Mutating a minibinder against a bacterial cytosine methyltransferase

The starting design is a 65-residue minibinder of three helices, which lays the first and third against a largely helical patch of a bacterial cytosine methyltransferase. Nothing here was measured; all structures and outcomes are computed predictions.

Target sequence: MKQTHNKLYLKSIRKILRNNPTKAELLLWIKLKGLQTGFKFRRQHSIGNFVADFYCPKVKLVLELDGETHNDSEVLKNDDRKERFLRDKGFVVKRISNMEVLENVEGVAEMVKIWCNELYKNR

Starting design: MSELEKKLLTALKLLDKYNVKTEEEAKKAFKEFAEIMNDPENYDFYAQIFNMALKQYLKDKAAQQ

Modelled complex:
């Protein structure tokens, strides 16, 4: 009974994940929320006309999750404009691929912690 | 099972527990979900997860008629 019931939920869960392409953002936030890296992060934080996927105020670190690479020049131009705007305002921008998060979210979280510590030391 | 999958599982089980069909029932299920997550600073994050489960739950119920 319990085992059969869980199989039905697993089918629903797989449908949910397949239909919601922000899975990598959710996985990474689970590792960043609170003070798990030693630094406070906010998600979906507005900076000017752009929204940062994740932002650490203490070191002005912006994390951007990139989806699959597309050969679309207009998308690439918009990403470049966002990054230049943020850097001009003194933010450090780091890009993380969705695949890196999906394959090894623990390693991504450790890398973020290292970046925060390096930025903090060099303030 | 990933932590996201565990949270989705919890949400789906609560949707079944409350036999959610109406907004009022969904609110009751979410209230218990948020209490279990016990992380009020991230209320909107847990609402996002719960709503993903709710959307699929209602689709699946509609398909069963």
């Amino acid at each position: 009974m319990k085992q059969t019931h869980n199989k039905l939920y697993l089918k629903s869960i797989r449908k949910i994940l397949r239909n919601n392409p922000t899975k990598a953002e959710l996985l990474l936030w689970i590792k960043l929320k609170g003070l798990q890296t030693g630094f406070k992060f906010r998600r979906q934080h507005s900076i000017g006309n752009f929204v940062a996927d994740f932002y650490c105020p203490k070191v002005k670190l912006v994390l951007e999750l990139d989806g699959e690479t597309h050969n679309d020049s207009e998308v690439l131009k918009n990403d470049d404009r966002k990054e230049r705007f943020l850097r001009d305002k003194g933010f450090v921008v780091k890009r993380i691929s969705n695949m890196e998060v999906l394959e090894n979210v623990e390693g991504v979280a450790e890398m973020v912690k290292i970046w925060c510590n390096e930025l903090y030391k060099n303030r | 099972m990933s932590e996201l999958e565990k949270k989705l599982l919890t949400a789906l089980k609560l949707l079944d527990k409350y036999n959610v069909k109406t907004e009022e029932e969904a609110k009751k299920a979410f209230k218990e979900f948020a209490e279990i997550m016990n992380d009020p600073e991230n209320y909107d994050f847990y609402a996002q997860i719960f709503n993903m489960a709710l959307k699929q739950y209602l689709k699946d119920k509609a398909a069963q008629q």

On binder helix 1, Leu4, Leu8, Leu9 and Leu12 cover a hydrophobic strip running from target Tyr9 to Leu27. On helix 3, Phe45 sits among target Leu26, Trp29, Ile30 and Arg43. Around the rim, acidic binder side chains pair with the target's basic ones. This design is our initial baseline.

We begin with Leu4Pro + Glu5Asp + Leu9Val, all in helix 1. Leu4 rests on target Leu17, Leu26 and Leu27, Glu5 on target Ile13 and Leu17, and Leu9 on target Tyr9 and Ile13. The mutant's predicted affinity is far lower than the baseline's. It cannot be placed reliably, perhaps because all three replacements are poorer helix formers with less reach.

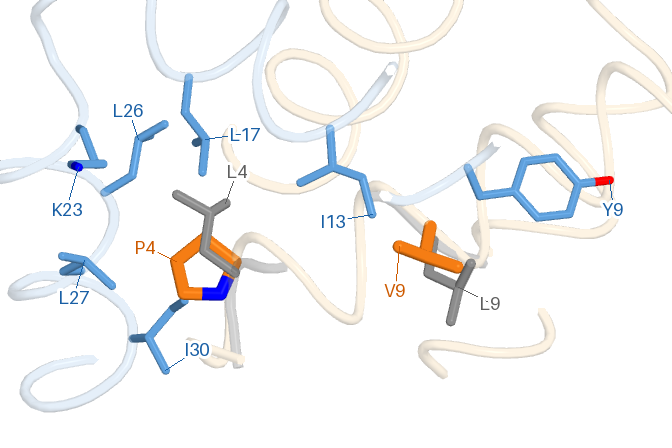
Leu4Pro and Leu9Val laid onto the baseline pose near target Tyr9, Ile13, Leu17 and Leu26, with old side chains gray, new ones orange and target residues blue. Throughout, dashed lines are the polar contacts of just the one model drawn; the discussion ignores those that don't recur across predictions.

Next is Glu3Leu + Leu12Asp + Glu41Asp. Glu3 and Glu41 form salt bridges to target Lys31 and Lys40 respectively, while Leu12 lies against target Tyr9 and Ile16. When these mutations enter the baseline, modelled binding declines sharply. No dependable complex emerges. A carboxylate on the hydrophobic strip is a likely cause, though it is not tested alone.

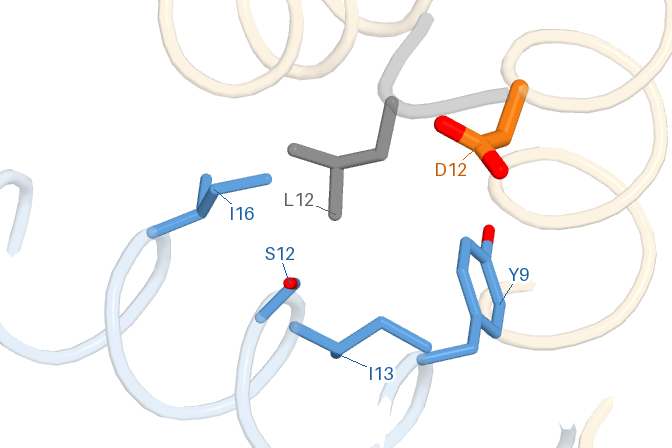
Leu12Asp beside target Tyr9, Ser12, Ile13 and Ile16.

In Ser2Thr + Lys28Ala + Tyr43Glu, Ser2 grazes target Leu27 and the other two have no regular partner. Set against the baseline, the mutant is practically indistinguishable in predicted binding and is not kept. Thr2 brushes the same leucine, so the interface probably sees little difference.

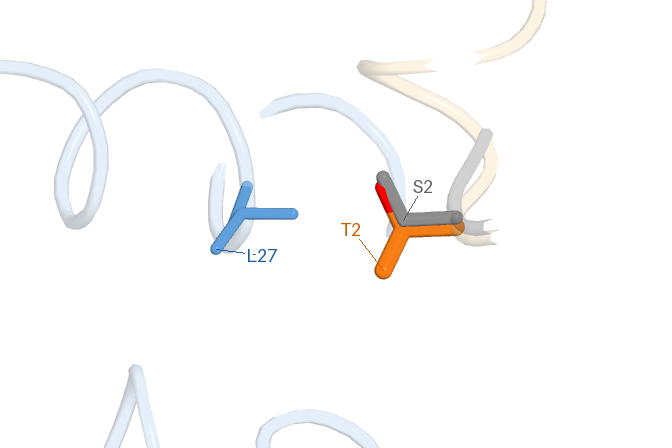
Ser2Thr next to target Leu27.

Glu5Asp + Glu41Gln shortens the side chain lying on target Ile13 and Leu17 and neutralizes the partner of target Lys40. Computed affinity comes out far below the baseline's. The mutant has no convincing pose; lost packing, a weakened helix or the missing charge pair could each contribute.

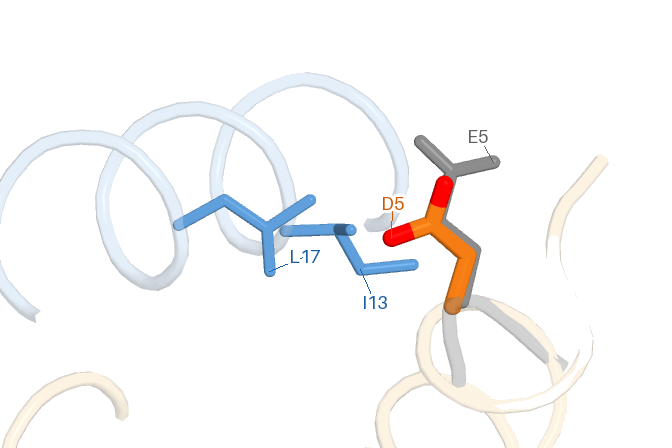
Glu5Asp laid onto the baseline pose, with target Ile13 and Leu17.

In Ser2Glu + Lys7Glu + Asp60Leu, the first two residues only skim target Leu27 and Ile30, whereas Asp60 hydrogen-bonds to target Ser12 and pairs with target Lys15. With these changes, predicted binding falls steeply. The placement becomes uncertain. Leucine can make neither polar interaction, and crowding more glutamates into the binder's acidic N-terminal stretch may also hurt.

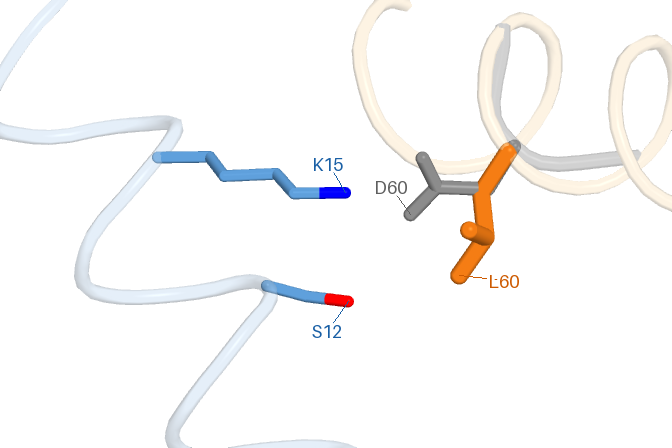
Asp60Leu overlaid on the baseline pose, with target Ser12 and Lys15.

Glu3Val + Phe45His + Met52Ser alters the partner of target Lys31, the ring against target Trp29, and a methionine spanning target Ile16, Asn20 and Leu26. Against the baseline, modelled binding is far inferior. No trustworthy pose is found, plausibly because two hydrophobic contacts on helix 3 turn smaller and more polar at once.

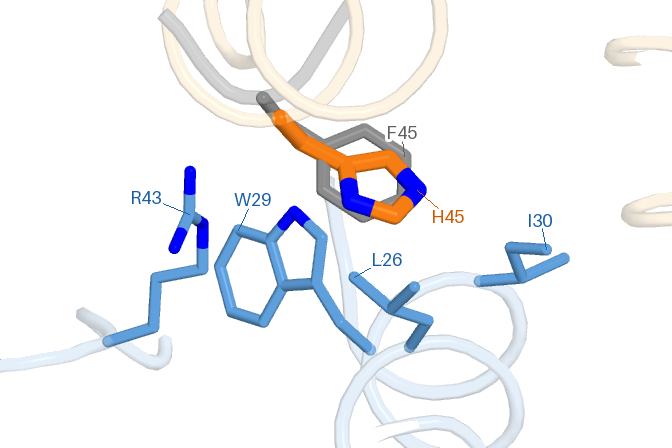
Phe45His laid onto the baseline pose among target Leu26, Trp29, Ile30 and Arg43.

Leu15Ala + Met37Gln changes residues in helices 1 and 2, neither in regular contact with the target. Predicted affinity is higher, and this mutant becomes the baseline. The new side chains also stay off the target, but binder Lys7 now packs against target Ile30, and binder Leu12 and Gln56 against target Ser12. The helices may settle a little differently, though neither mutation can be singled out.

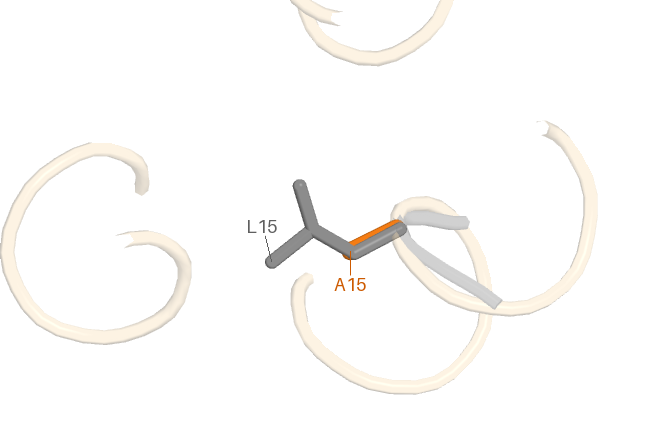
Leu15Ala, with no target residue near enough to draw.

In Ala11Ser + Phe45Met + Lys61Ala, only Phe45 engages the target, at Leu26, Trp29, Ile30 and Arg43. Computed binding holds about steady, and the baseline stays. Met45 touches target Trp29, Ile30 and Lys33, while binder Gln48 picks up target Leu26, which may compensate for the missing ring.

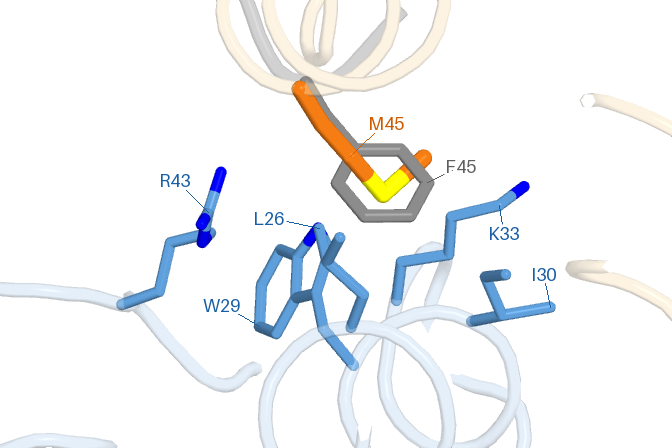
Phe45Met with target Leu26, Trp29, Ile30, Lys33 and Arg43.

Glu3Asp + Asp39Asn + Gln56Tyr involves the salt-bridge partners of target Lys31 and Lys33, plus a glutamine lying over target Ser12, Lys15 and Ile16. Compared with the baseline, predicted binding proves much inferior. With no reliable docked arrangement, we can only suspect weakened charge pairing, the bulk of tyrosine, or both.

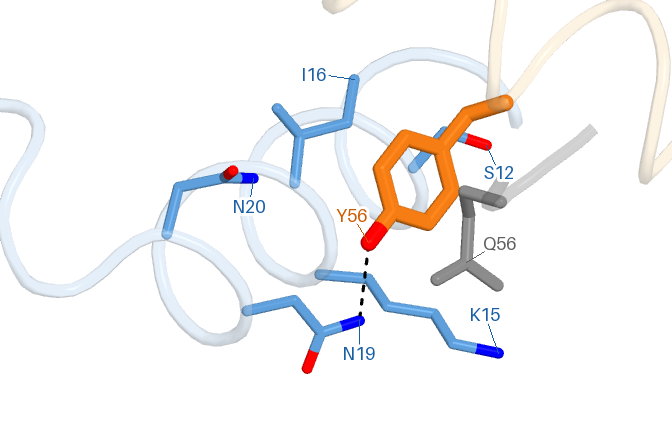
Gln56Tyr near target Ser12, Lys15, Ile16, Asn19 and Asn20.

Glu5Ala + Ala53Val trims the side chain on target Ile13 and Leu17 and enlarges one that just reaches target Ile16. Expected affinity is much lower than the baseline's. The binder's position is left unresolved. Glutamate's methylenes may supply useful packing, or the branched valine may fit poorly in helix 3.

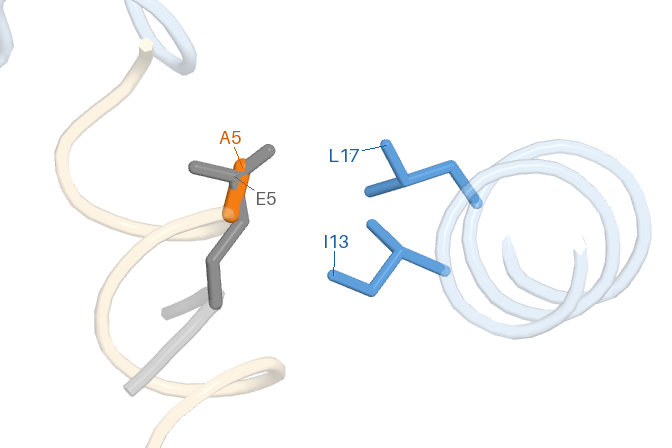
Glu5Ala beside target Ile13 and Leu17.

In Lys7Met + Lys27Arg + Tyr57Phe, Lys7 leans on target Ile30, and the others make no lasting target contact. When these are introduced, predicted binding improves, giving a new baseline. Met7 keeps that contact, and Arg27 and Phe57 add none. An uncharged, greasy chain should suit an isoleucine better than lysine does, although the other mutations could help through the fold.

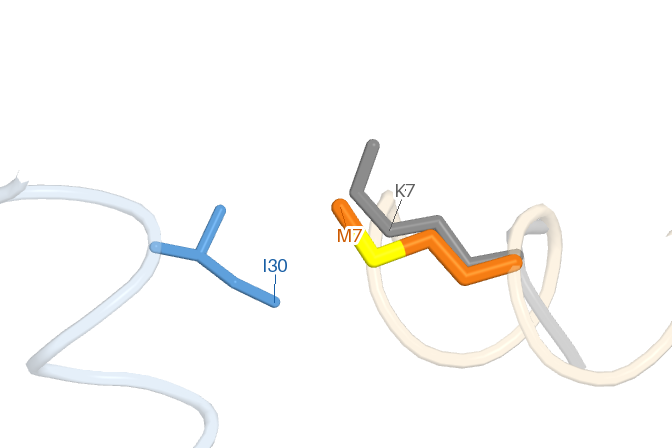
Lys7Met against target Ile30.

Leu4Tyr + Gln56Phe puts aromatic rings where Leu4 meets target Leu17, Leu26, Leu27 and Ile30, and where Gln56 meets target Ser12, Lys15 and Ile16. Modelled binding is inferior to the baseline's. Phe56 keeps the same neighbours, but Tyr4 trades target Leu27 for Thr22. Binder Asp39 loses its bridge to target Lys33, while binder Asp44 gains one to target Arg43. The added bulk may shift how the binder sits.

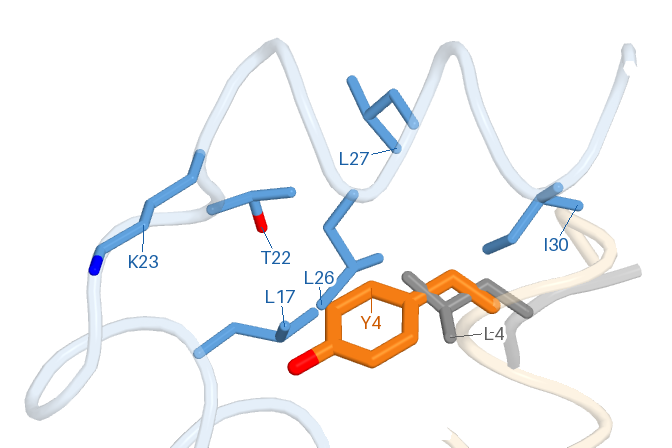
Leu4Tyr among target Leu17, Thr22, Leu26, Leu27 and Ile30.

Met7Ala + Phe45Met changes two residues that both touch target Ile30. The mutant's computed affinity is far lower than the baseline's. Ala7 no longer reaches the target, and Met45 again contacts target Trp29, Ile30 and Lys33. Since Phe45Met was tolerated earlier, suspicion falls on Met7Ala, or on thinning this patch from both sides together.

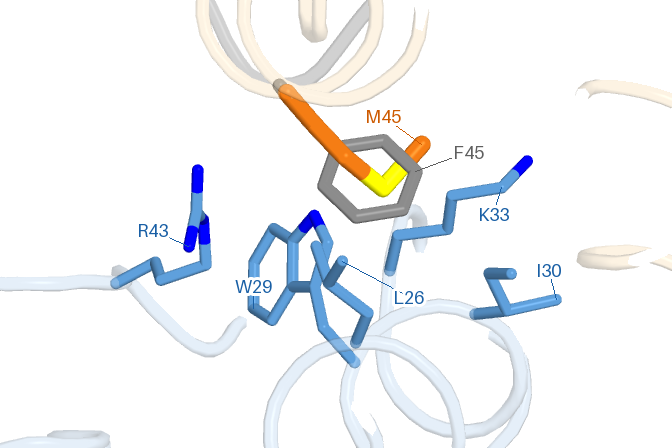
Phe45Met beside target Leu26, Trp29, Ile30 and Lys33.

Then comes Glu3Met + Leu12Tyr + Phe45Met. In this baseline Glu3 rests on target Ile30, Leu12 on target Tyr9, Ser12, Ile13 and Ile16, and Phe45 in its usual site. With the three in place, predicted binding declines. Met3 adds target Lys31, Tyr12 hydrogen-bonds to target Ser12 but leaves both isoleucines, and Met45 lacks the contacts with target Trp29 and Arg43. The gains seemingly fail to repay the lost packing.

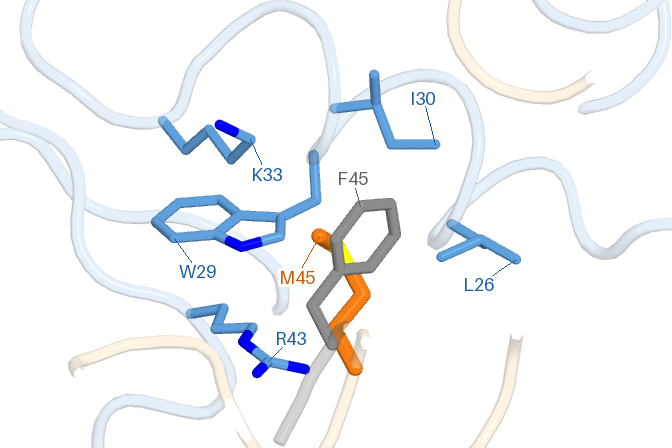
Phe45Met with target Leu26, Trp29, Ile30, Lys33 and Arg43 around it.

In Ala26Ser + Lys28Ala + Gln48Glu, the two helix 2 residues are off the interface, and Gln48 hydrogen-bonds to target Arg43. Set against the baseline, predicted binding is superior, and all three mutations are carried forward. Glu48 now forms a salt bridge with that arginine, while helix 1 sheds some packing. The charge pair is the likeliest explanation, though it is not isolated.

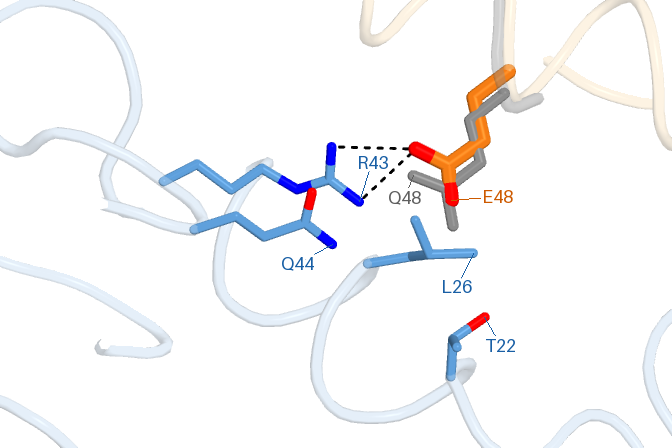
Gln48Glu near target Thr22, Leu26, Arg43 and Gln44.

Glu48Ser + Ala53Ser + Asp60Ser replaces the acids paired with target Arg43 and Lys15, along with the alanine near target Ile16. Modelled affinity is far lower than the baseline's. The serines make only glancing contacts, and binder Ile49 comes off target Leu26. Serine is short and neutral, so losing both salt bridges probably explains much of the drop.

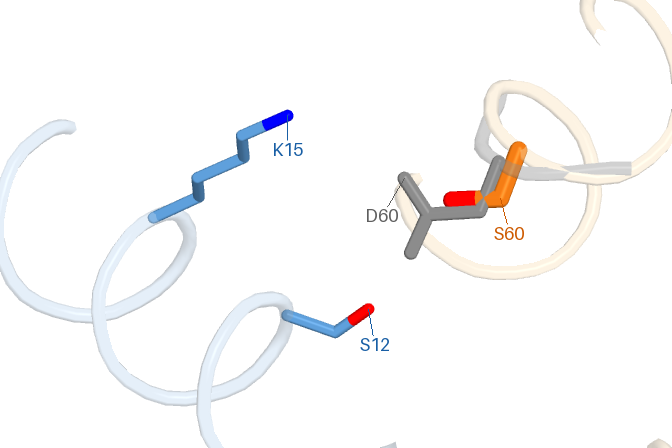
Asp60Ser beside target Ser12 and Lys15.

The best design therefore carries Lys7Met + Leu15Ala + Ala26Ser + Lys27Arg + Lys28Ala + Met37Gln + Gln48Glu + Tyr57Phe. It is predicted to bind far better than the starting design, with a confidently modelled interface.

Final design: MSELEKMLLTALKLADKYNVKTEEESRAAFKEFAEIQNDPENYDFYAEIFNMALKQFLKDKAAQQ

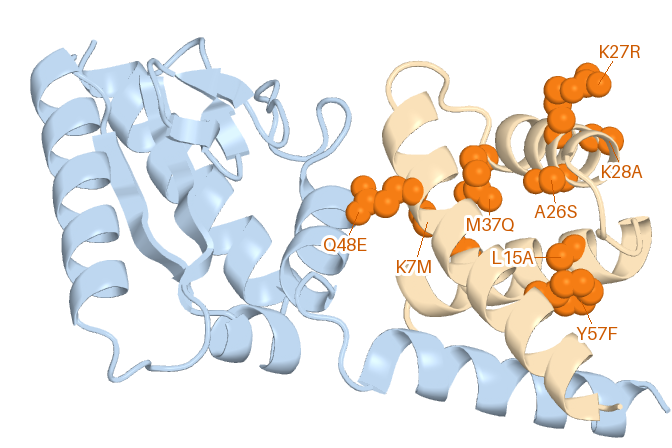
The final complex, with the target pale blue, the binder pale orange and side chains that differ from the start as orange spheres.

For this target, the predictions favor a hydrophobic centre with an acidic rim. Binder leucines 4, 8, 9 and 12 cover the strip from target Tyr9 to Ile30, with Glu5 alongside and Met7 on target Ile30. Binder Phe45, Ile49 and Met52 gather around target Leu26, and Gln56 lies over target Ile16. Phenylalanine is the safer choice at 45, as methionine was tolerated in only one combination. At the rim, binder Asp39, Glu41, Glu48 and Asp60 meet target Lys33, Lys40, Arg43 and Lys15 respectively. Positions off the interface also matter, as Leu15Ala + Met37Gln shows.

Because the mutations came in groups, the cautions are inferences. The predictions disfavor proline in helix 1, charged or small polar residues in the hydrophobic centre, shorter side chains at binder positions 5 and 7, aromatic rings at 4, 12 and 56, and removal of the acids facing the target's lysines and arginine.